The target is the trafficking protein particle complex subunit from Nosematidae.

Target sequence: MISYFFILNSSGSMIFSYQKSPKFDTNSLLVLCSSLHSLKYLISEISKPTHKDKFYFESQTISMYTTLTGISFIFVGNENTNQIFKKIYGDFCNFVMLDPFYILGMPINCEKFRPEQYF

Starting minibinder sequence: SEPEAEMKEELEELYEVMQNYRITHADMMSIHGAMKRFQAAVDAFKAAGGGEDSEEAREEVEERREEFLAEIKKMRKNGEERKAAEAANN

Computed backbone of the complex, before any changes:
Amino acid sequence: MISYFFILNSSGSMIFSYQKSPKFDTNSLLVLCSSLHSLKYLISEISKPTHKDKFYFESQTISMYTTLTGISFIFVGNENTNQIFKKIYGDFCNFVMLDPFYILGMPINCEKFRPEQYF
Amino acid sequence: SEPEAEMKEELEELYEVMQNYRITHADMMSIHGAMKRFQAAVDAFKAAGGGEDSEEAREEVEERREEFLAEIKKMRKNGEERKAAEAANN
Repeated sequence: MISYFFILNSSGSMIFSYQKSPKFDTNSLLVLCSSLHSLKYLISEISKPTHKDKFYFESQTISMYTTLTGISFIFVGNENTNQIFKKIYGDFCNFVMLDPFYILGMPINCEKFRPEQYF
Repeated sequence: SEPEAEMKEELEELYEVMQNYRITHADMMSIHGAMKRFQAAVDAFKAAGGGEDSEEAREEVEERREEFLAEIKKMRKNGEERKAAEAANN
């Protein structure tokens, strides 16, 4: 079950979020995302492009997928996320990145992009 | 470069700690500051471009690296203590 899902741009700003049943306030969520971005940036600077990181944070499993362009897809939950990520990344490319009016790095406001359908 | 290779070693150690121990919000907040300062020192070194300012910036990178390593060691120790406390409470 995926409890939370976020997308961070290459600067570490949250451009999409979904919470199924919120347990954190907004401030705790932002701190978590900032900390994960900082860690991901340091690891990605050294690691190969497009890499999955998985770690245990509090009582939750965090799976983080970082693309070659520095976009991070973060899943909070205890579910195998590989298949879900592939579907969401496909939708991201098709509905967000290929939208001629979308400015890369800005918040996603696209009705067709609904990652929660796969949770 | 040699500083980049040392950075990779420290990051790999952090990753190992995070995979072997449950990490708390407190752990992440504690190491986050050291990570940000380390990142800033690296950026300043890149901006120096060489010469005397580059030497001073390189020393700063080395100091921030040692602080980051100390935070990684603290995180590991805290994780070990939590694991031991959890075993005692079962």

No binding experiment supports what follows; structures and outcomes alike are computed predictions.

The first design makes the replacement F68L in the binder's third helix and is computed to be neutral. Neither side chain keeps a lasting contact with the target. Elsewhere, binder Y15 gains contact with target L39 and F55, and binder Q19 with F55, without benefit. The starting sequence remains the working design.

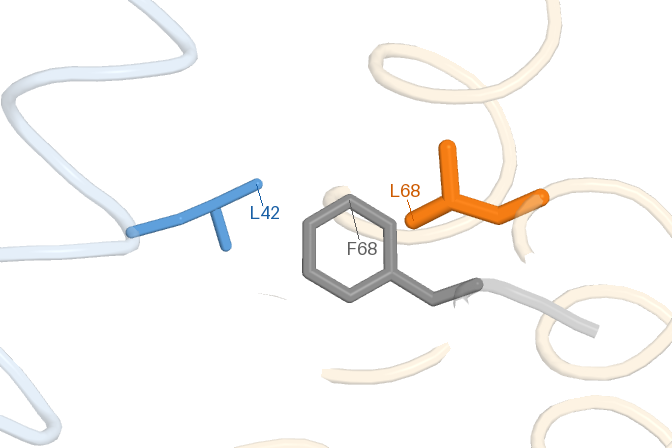
F68L is shown with target L42, with the old side chain in gray, the new one in orange and target residues in blue. Throughout, dashed lines are the polar contacts of just the one model drawn; the text follows the consensus of the predictions, so the two can differ.

I23M, in the loop between the binder's first two helices, also makes no appreciable computed difference. Isoleucine rests against target F57, while its backbone forms hydrogen bonds with that of target Y56 and E58. Methionine loses the F57 contact and the binder shifts, but the backbone bonds survive, which may explain the tolerance. I23 stays.

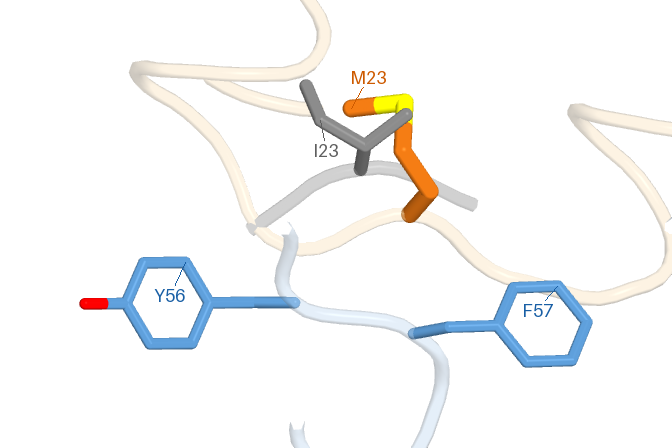
I23M is shown with target Y56 and F57.

Together, K8Q in the first helix and M35I in the second are computed to be unfavorable. In the working design, binder K8 lies against target I46, and binder M35 against target L39. The new sequence cannot be placed reliably on the target. Shorter side chains may fail to reach these hydrophobic partners, but the loss cannot be assigned to either replacement, and both are dropped.

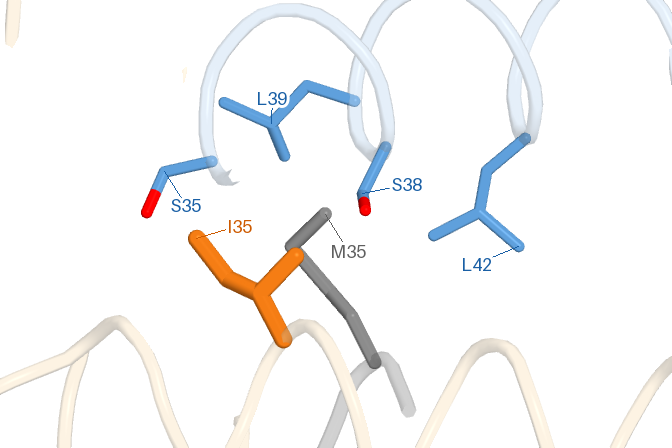
M35I is shown with target S35, S38, L39 and L42.

The pair T24F and M29W is computed to be neutral. In the loop, phenylalanine settles against target E58, which threonine only grazed. In the second helix, tryptophan brushes target S28, where methionine had no lasting partner. These large rings meet polar residues and probably bury little hydrophobic surface. Neither is kept.

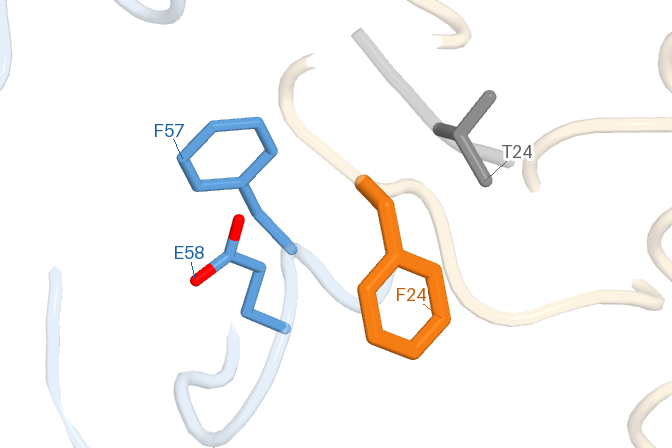
T24F is shown with target F57 and E58.

Combining the loop replacements I23V and T24I leaves the prediction essentially unchanged. Valine gives up the contact with target F57 but preserves the backbone hydrogen bonds to Y56 and E58, while the new isoleucine leans on E58. The main chain again appears able to hold the loop in place, and the working design stands.

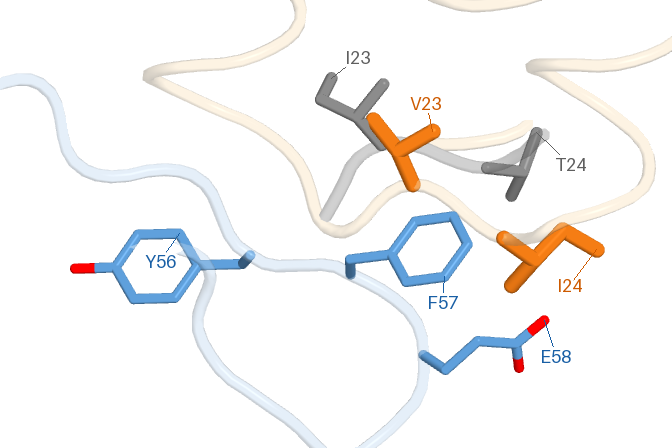
I23V and T24I are shown with target Y56, F57 and E58.

R22L, in the same loop, is computed to be unfavorable. Arginine lies along target E58, whereas the leucine design has no dependable bound arrangement. A long, positively charged side chain plausibly suits this acidic neighbor better than a branched hydrocarbon does, although no salt bridge is seen. R22 is retained.

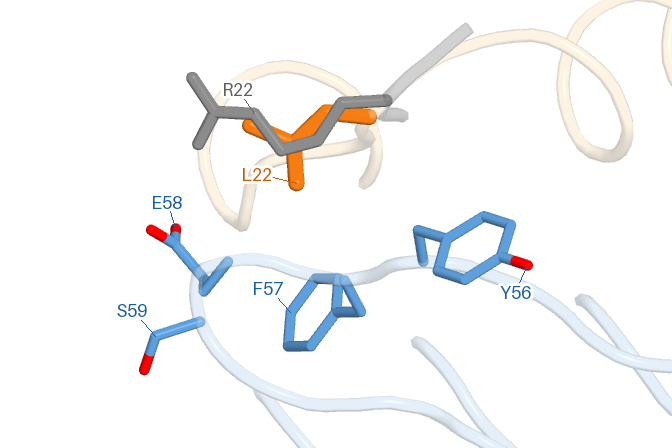
R22L is shown with target Y56, F57, E58 and S59.

For Q39K, in the binder's second helix, the computed effect is neutral. Glutamine has no persistent partner, and lysine reaches target L42. The binder also moves, bringing its Y15 against target F55 and taking its M28 away from target F57. The gains and the loss may cancel, and the replacement is set aside.

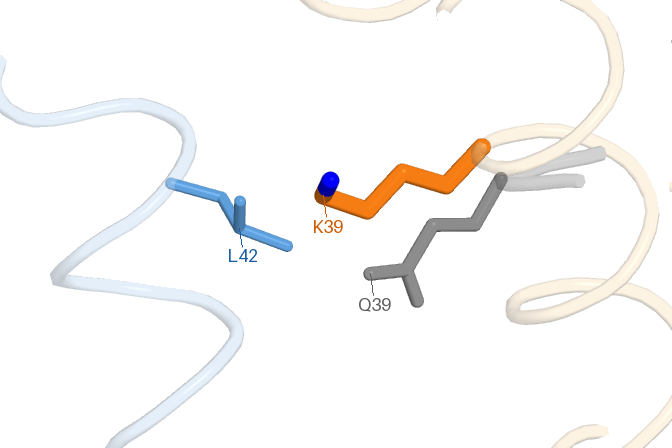
Q39K is shown with target L42, with the old binder superimposed on the new pose.

E4Q and K8W, both early in the first helix, are likewise computed to be neutral. Glutamine makes a glancing contact with target E45, which the glutamate did not steadily touch. Tryptophan rests on E45 instead of lysine's partner, target I46. A large ring evidently fits here, but this pair offers no advantage and is not adopted.

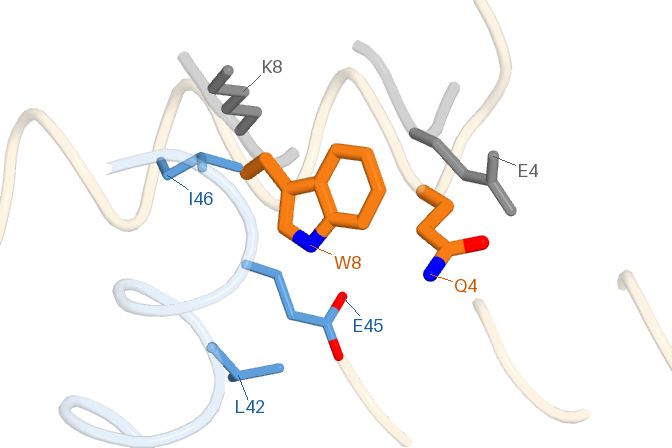
K8W and E4Q are shown with target L42, E45 and I46, with the old binder superimposed on the new pose.

Y15L, midway along the first helix, is computed to be strongly unfavorable. Tyrosine reaches target D53, and with leucine no credible complex emerges. Leucine is shorter and cannot donate a side-chain hydrogen bond, so the result suggests that this position needs reach and a polar tip. Y15 stays.

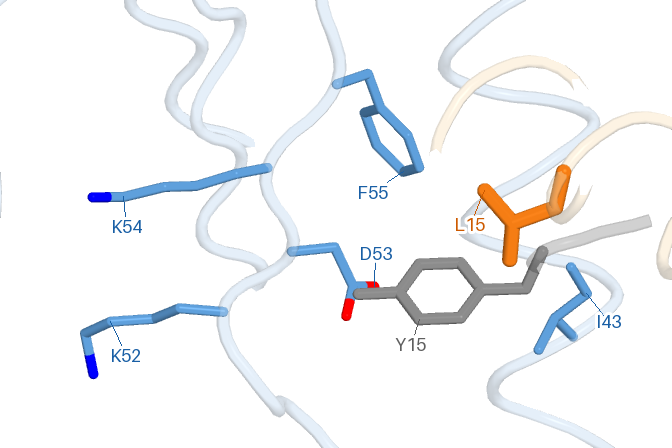
Y15L is shown with target I43, K52, D53, K54 and F55.

A design carrying L11A and M18Q in the first helix is also computed to be strongly unfavorable. Binder L11 lightly touches target I43, and binder M18 sits against target F55; after the replacements, the binder's placement is uncertain. One removes hydrophobic bulk and the other puts a polar amide beside an aromatic ring. Either could be responsible, and both are discarded.

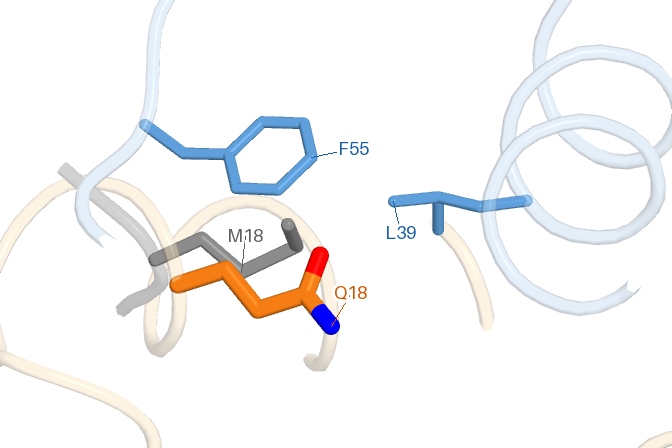
M18Q is shown with target L39 and F55.

The loop replacement I23F is computed to be favorable. Isoleucine's side chain met only target F57, but phenylalanine spreads across F55, Y56 and F57 while keeping the backbone bonds to Y56 and E58. The binder shifts, and its Y15 and Q19 also meet F55. The broad ring probably covers this aromatic strand better than isoleucine, methionine or valine can. F23 enters the working design.

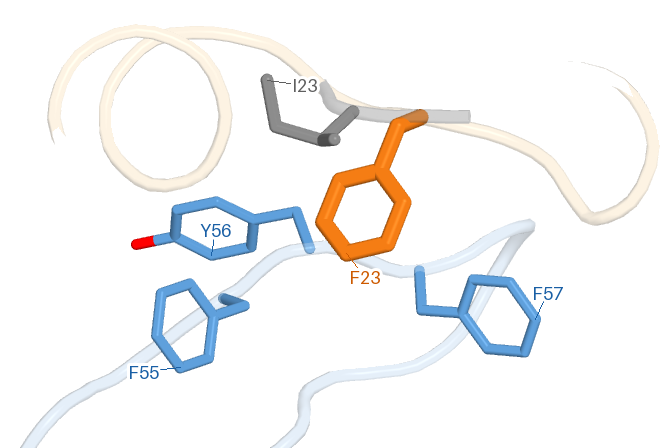
I23F is shown with target F55, Y56 and F57.

On this background, L14A in the first helix is computed to be unfavorable. Leucine presses against target L39, which alanine fails to reach. Binder M35 picks up a contact with L39, but apparently does not make up for the lost hydrophobic packing. L14 is retained.

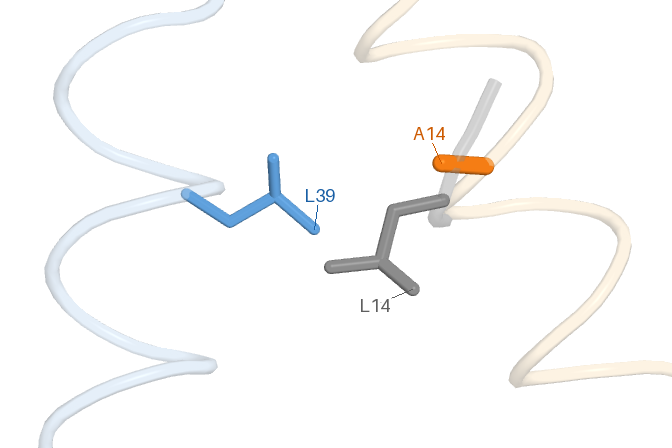
L14A is shown with target L39.

Introducing K8R and Y15R together is computed to be neutral. At binder position 8, a salt bridge to target E45 gives way to light contact with Y41 and L42. At position 15, tyrosine now touches target L39, L42, D53 and F55 and donates a hydrogen bond to D53; arginine keeps the L42 contact and forms a salt bridge with D53. Set beside Y15L, this suggests that a long side chain able to bond with D53 is what matters. Neither arginine is carried forward.

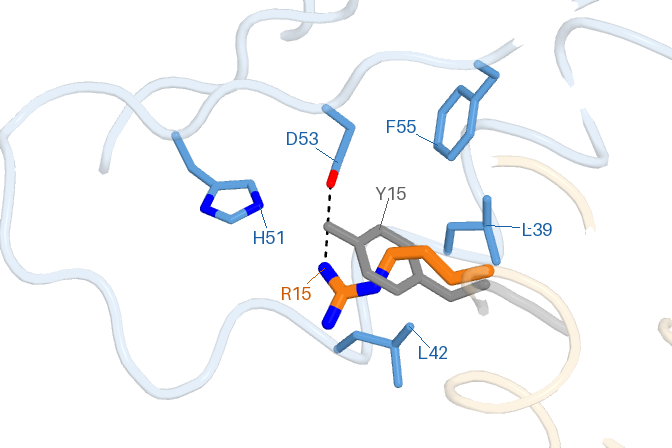
Y15R is shown with target L39, L42, H51, D53 and F55.

Q39K, now in the presence of F23, is again computed to be neutral. Glutamine skims target S38, and lysine lies against target L42. That contact seems to add little in either background, so the binder keeps Q39.

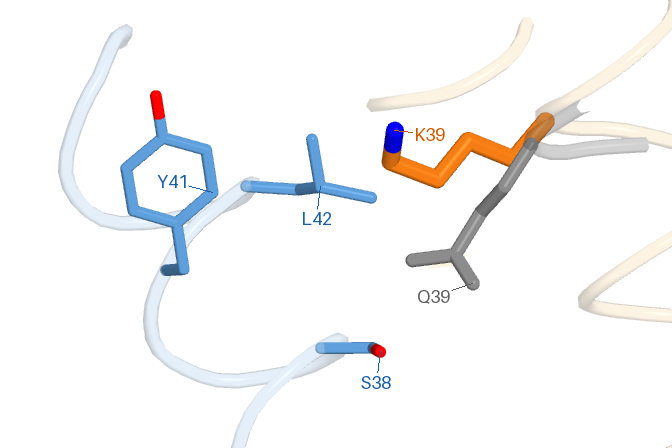
Q39K is shown with target S38, Y41 and L42.

The computed effect of L14S is unfavorable. Like alanine, serine loses the contact with target L39, and binder M29 also parts from target V31. Since a small nonpolar and a small polar residue both fall short, the missing bulk of leucine is the likely cause. L14 remains.

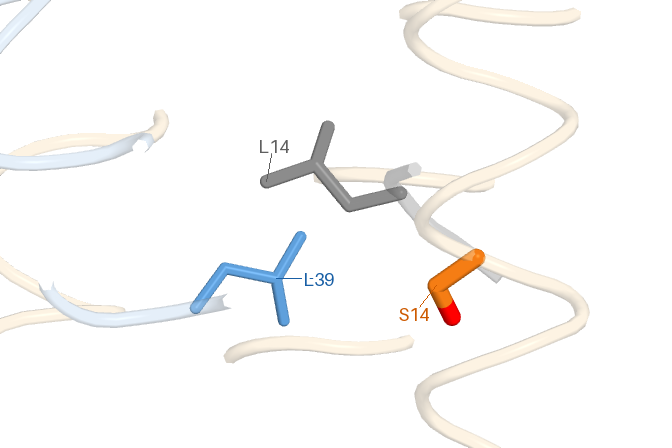
L14S is shown with target L39.

R22S with F23M, both in the loop, is computed to be strongly unfavorable. In the working design, R22 lies on target Y56 and E58, and F23 covers F55 through F57. The altered binder finds no reliable position. Earlier designs suggest that both the arginine and the ring contribute, though their shares cannot be separated here. Both original residues stay.

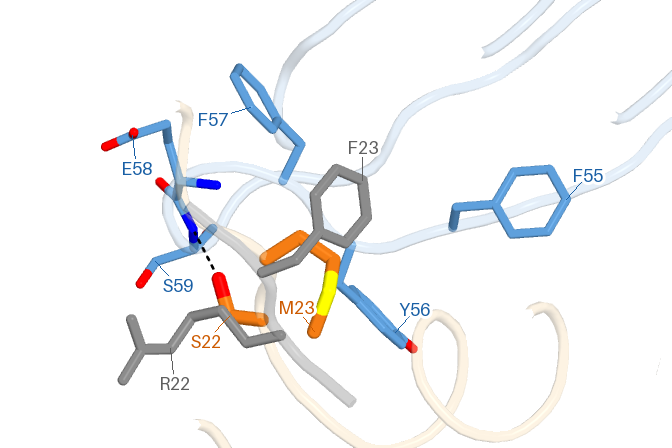
F23M and R22S are shown with target F55, Y56, F57, E58 and S59.

E12R in the first helix, paired with A26E in the second, is computed to be favorable. Binder residue 12 moves from target L42 to I43, while residue 26 has no lasting target contact before or after. Binder M18 gains target L36 and binder Q19 gains D53, but binder L14 loses L39 and binder H25 loses S28. These exchanges do not clearly explain the gain, and neither replacement can be credited alone. Both join the working design.

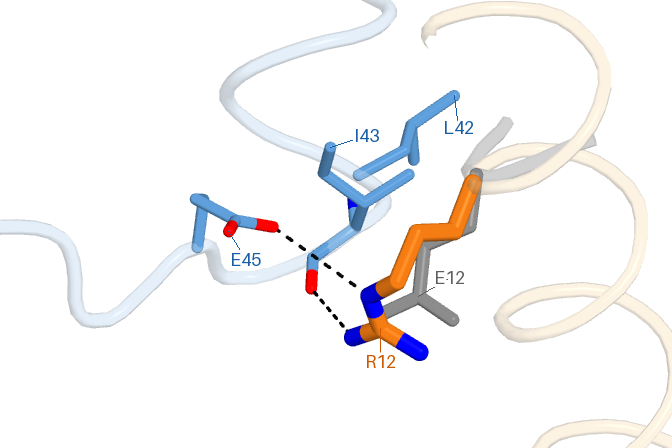
E12R is shown with target L42, I43 and E45.

K8Y in the first helix and H25I in the second are together computed to be favorable. Lysine by now only grazes target L42 and I43, whereas tyrosine lies across L42, E45 and I46. Isoleucine keeps histidine's contact with target F57 and the backbone hydrogen bond to E58, and adds target F24 and S28. Binder L14 and M18 also come against target L39, although some contacts gained in the previous design disappear. Fuller hydrophobic coverage at either site could account for the result, and both replacements are kept.

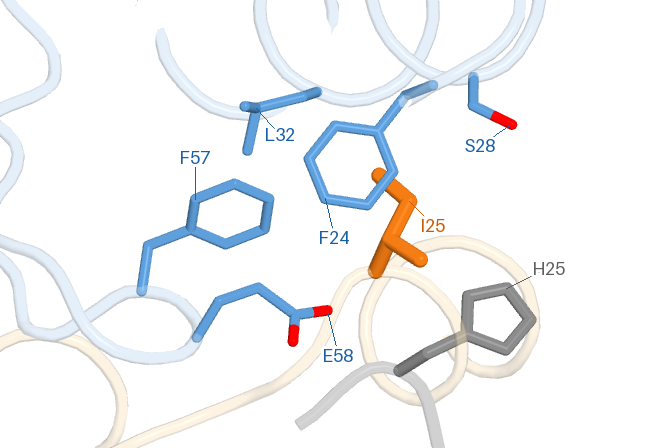
H25I is shown with target F24, S28, L32, F57 and E58.

This last design is the best overall. It carries K8Y, E12R, I23F, H25I and A26E, has a confidently modelled interface, and is computed to be far more favorable than the start.

Final minibinder sequence: SEPEAEMYEELRELYEVMQNYRFTIEDMMSIHGAMKRFQAAVDAFKAAGGGEDSEEAREEVEERREEFLAEIKKMRKNGEERKAAEAANN

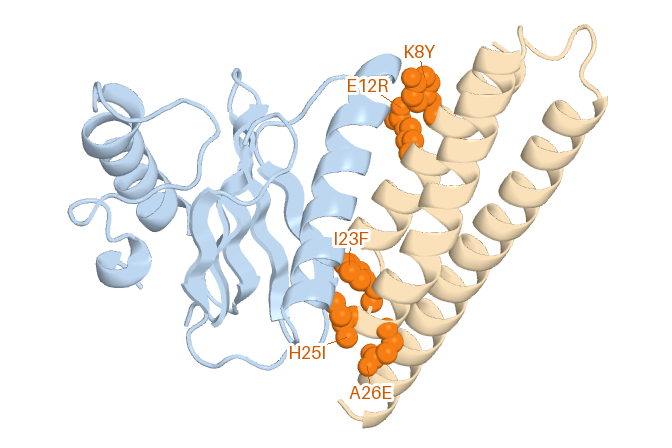
The final complex is shown with the target in pale blue, the binder in pale orange and side chains that differ from the start as orange spheres.

Against this target, the predictions favor a binder that covers a hydrophobic helical face and pairs with the neighboring strand. The binder's first helix supplies L11, L14 and M18 around target L39, with Y8 reaching toward L42 and I46. Position 15 appears to need a long side chain, tyrosine or arginine, that can bond with target D53. The loop is best served by arginine at 22 beside target E58 and phenylalanine at 23 over F55 through F57, with its backbone bonded to Y56 and E58. From the second helix, I25 meets target F24 and F57, and M35 meets L39. Support for Y8, L11, R12, M18, I25, E26 and M35 comes only from paired replacements, and E26 ends up near the like charge of target E58.

The predictions argue against small residues at binder position 14, leucine at 15 or 22, and giving up the ring at 23. They show no reward for added bulk at 24 and 29, lysine at 39, or leucine at 68.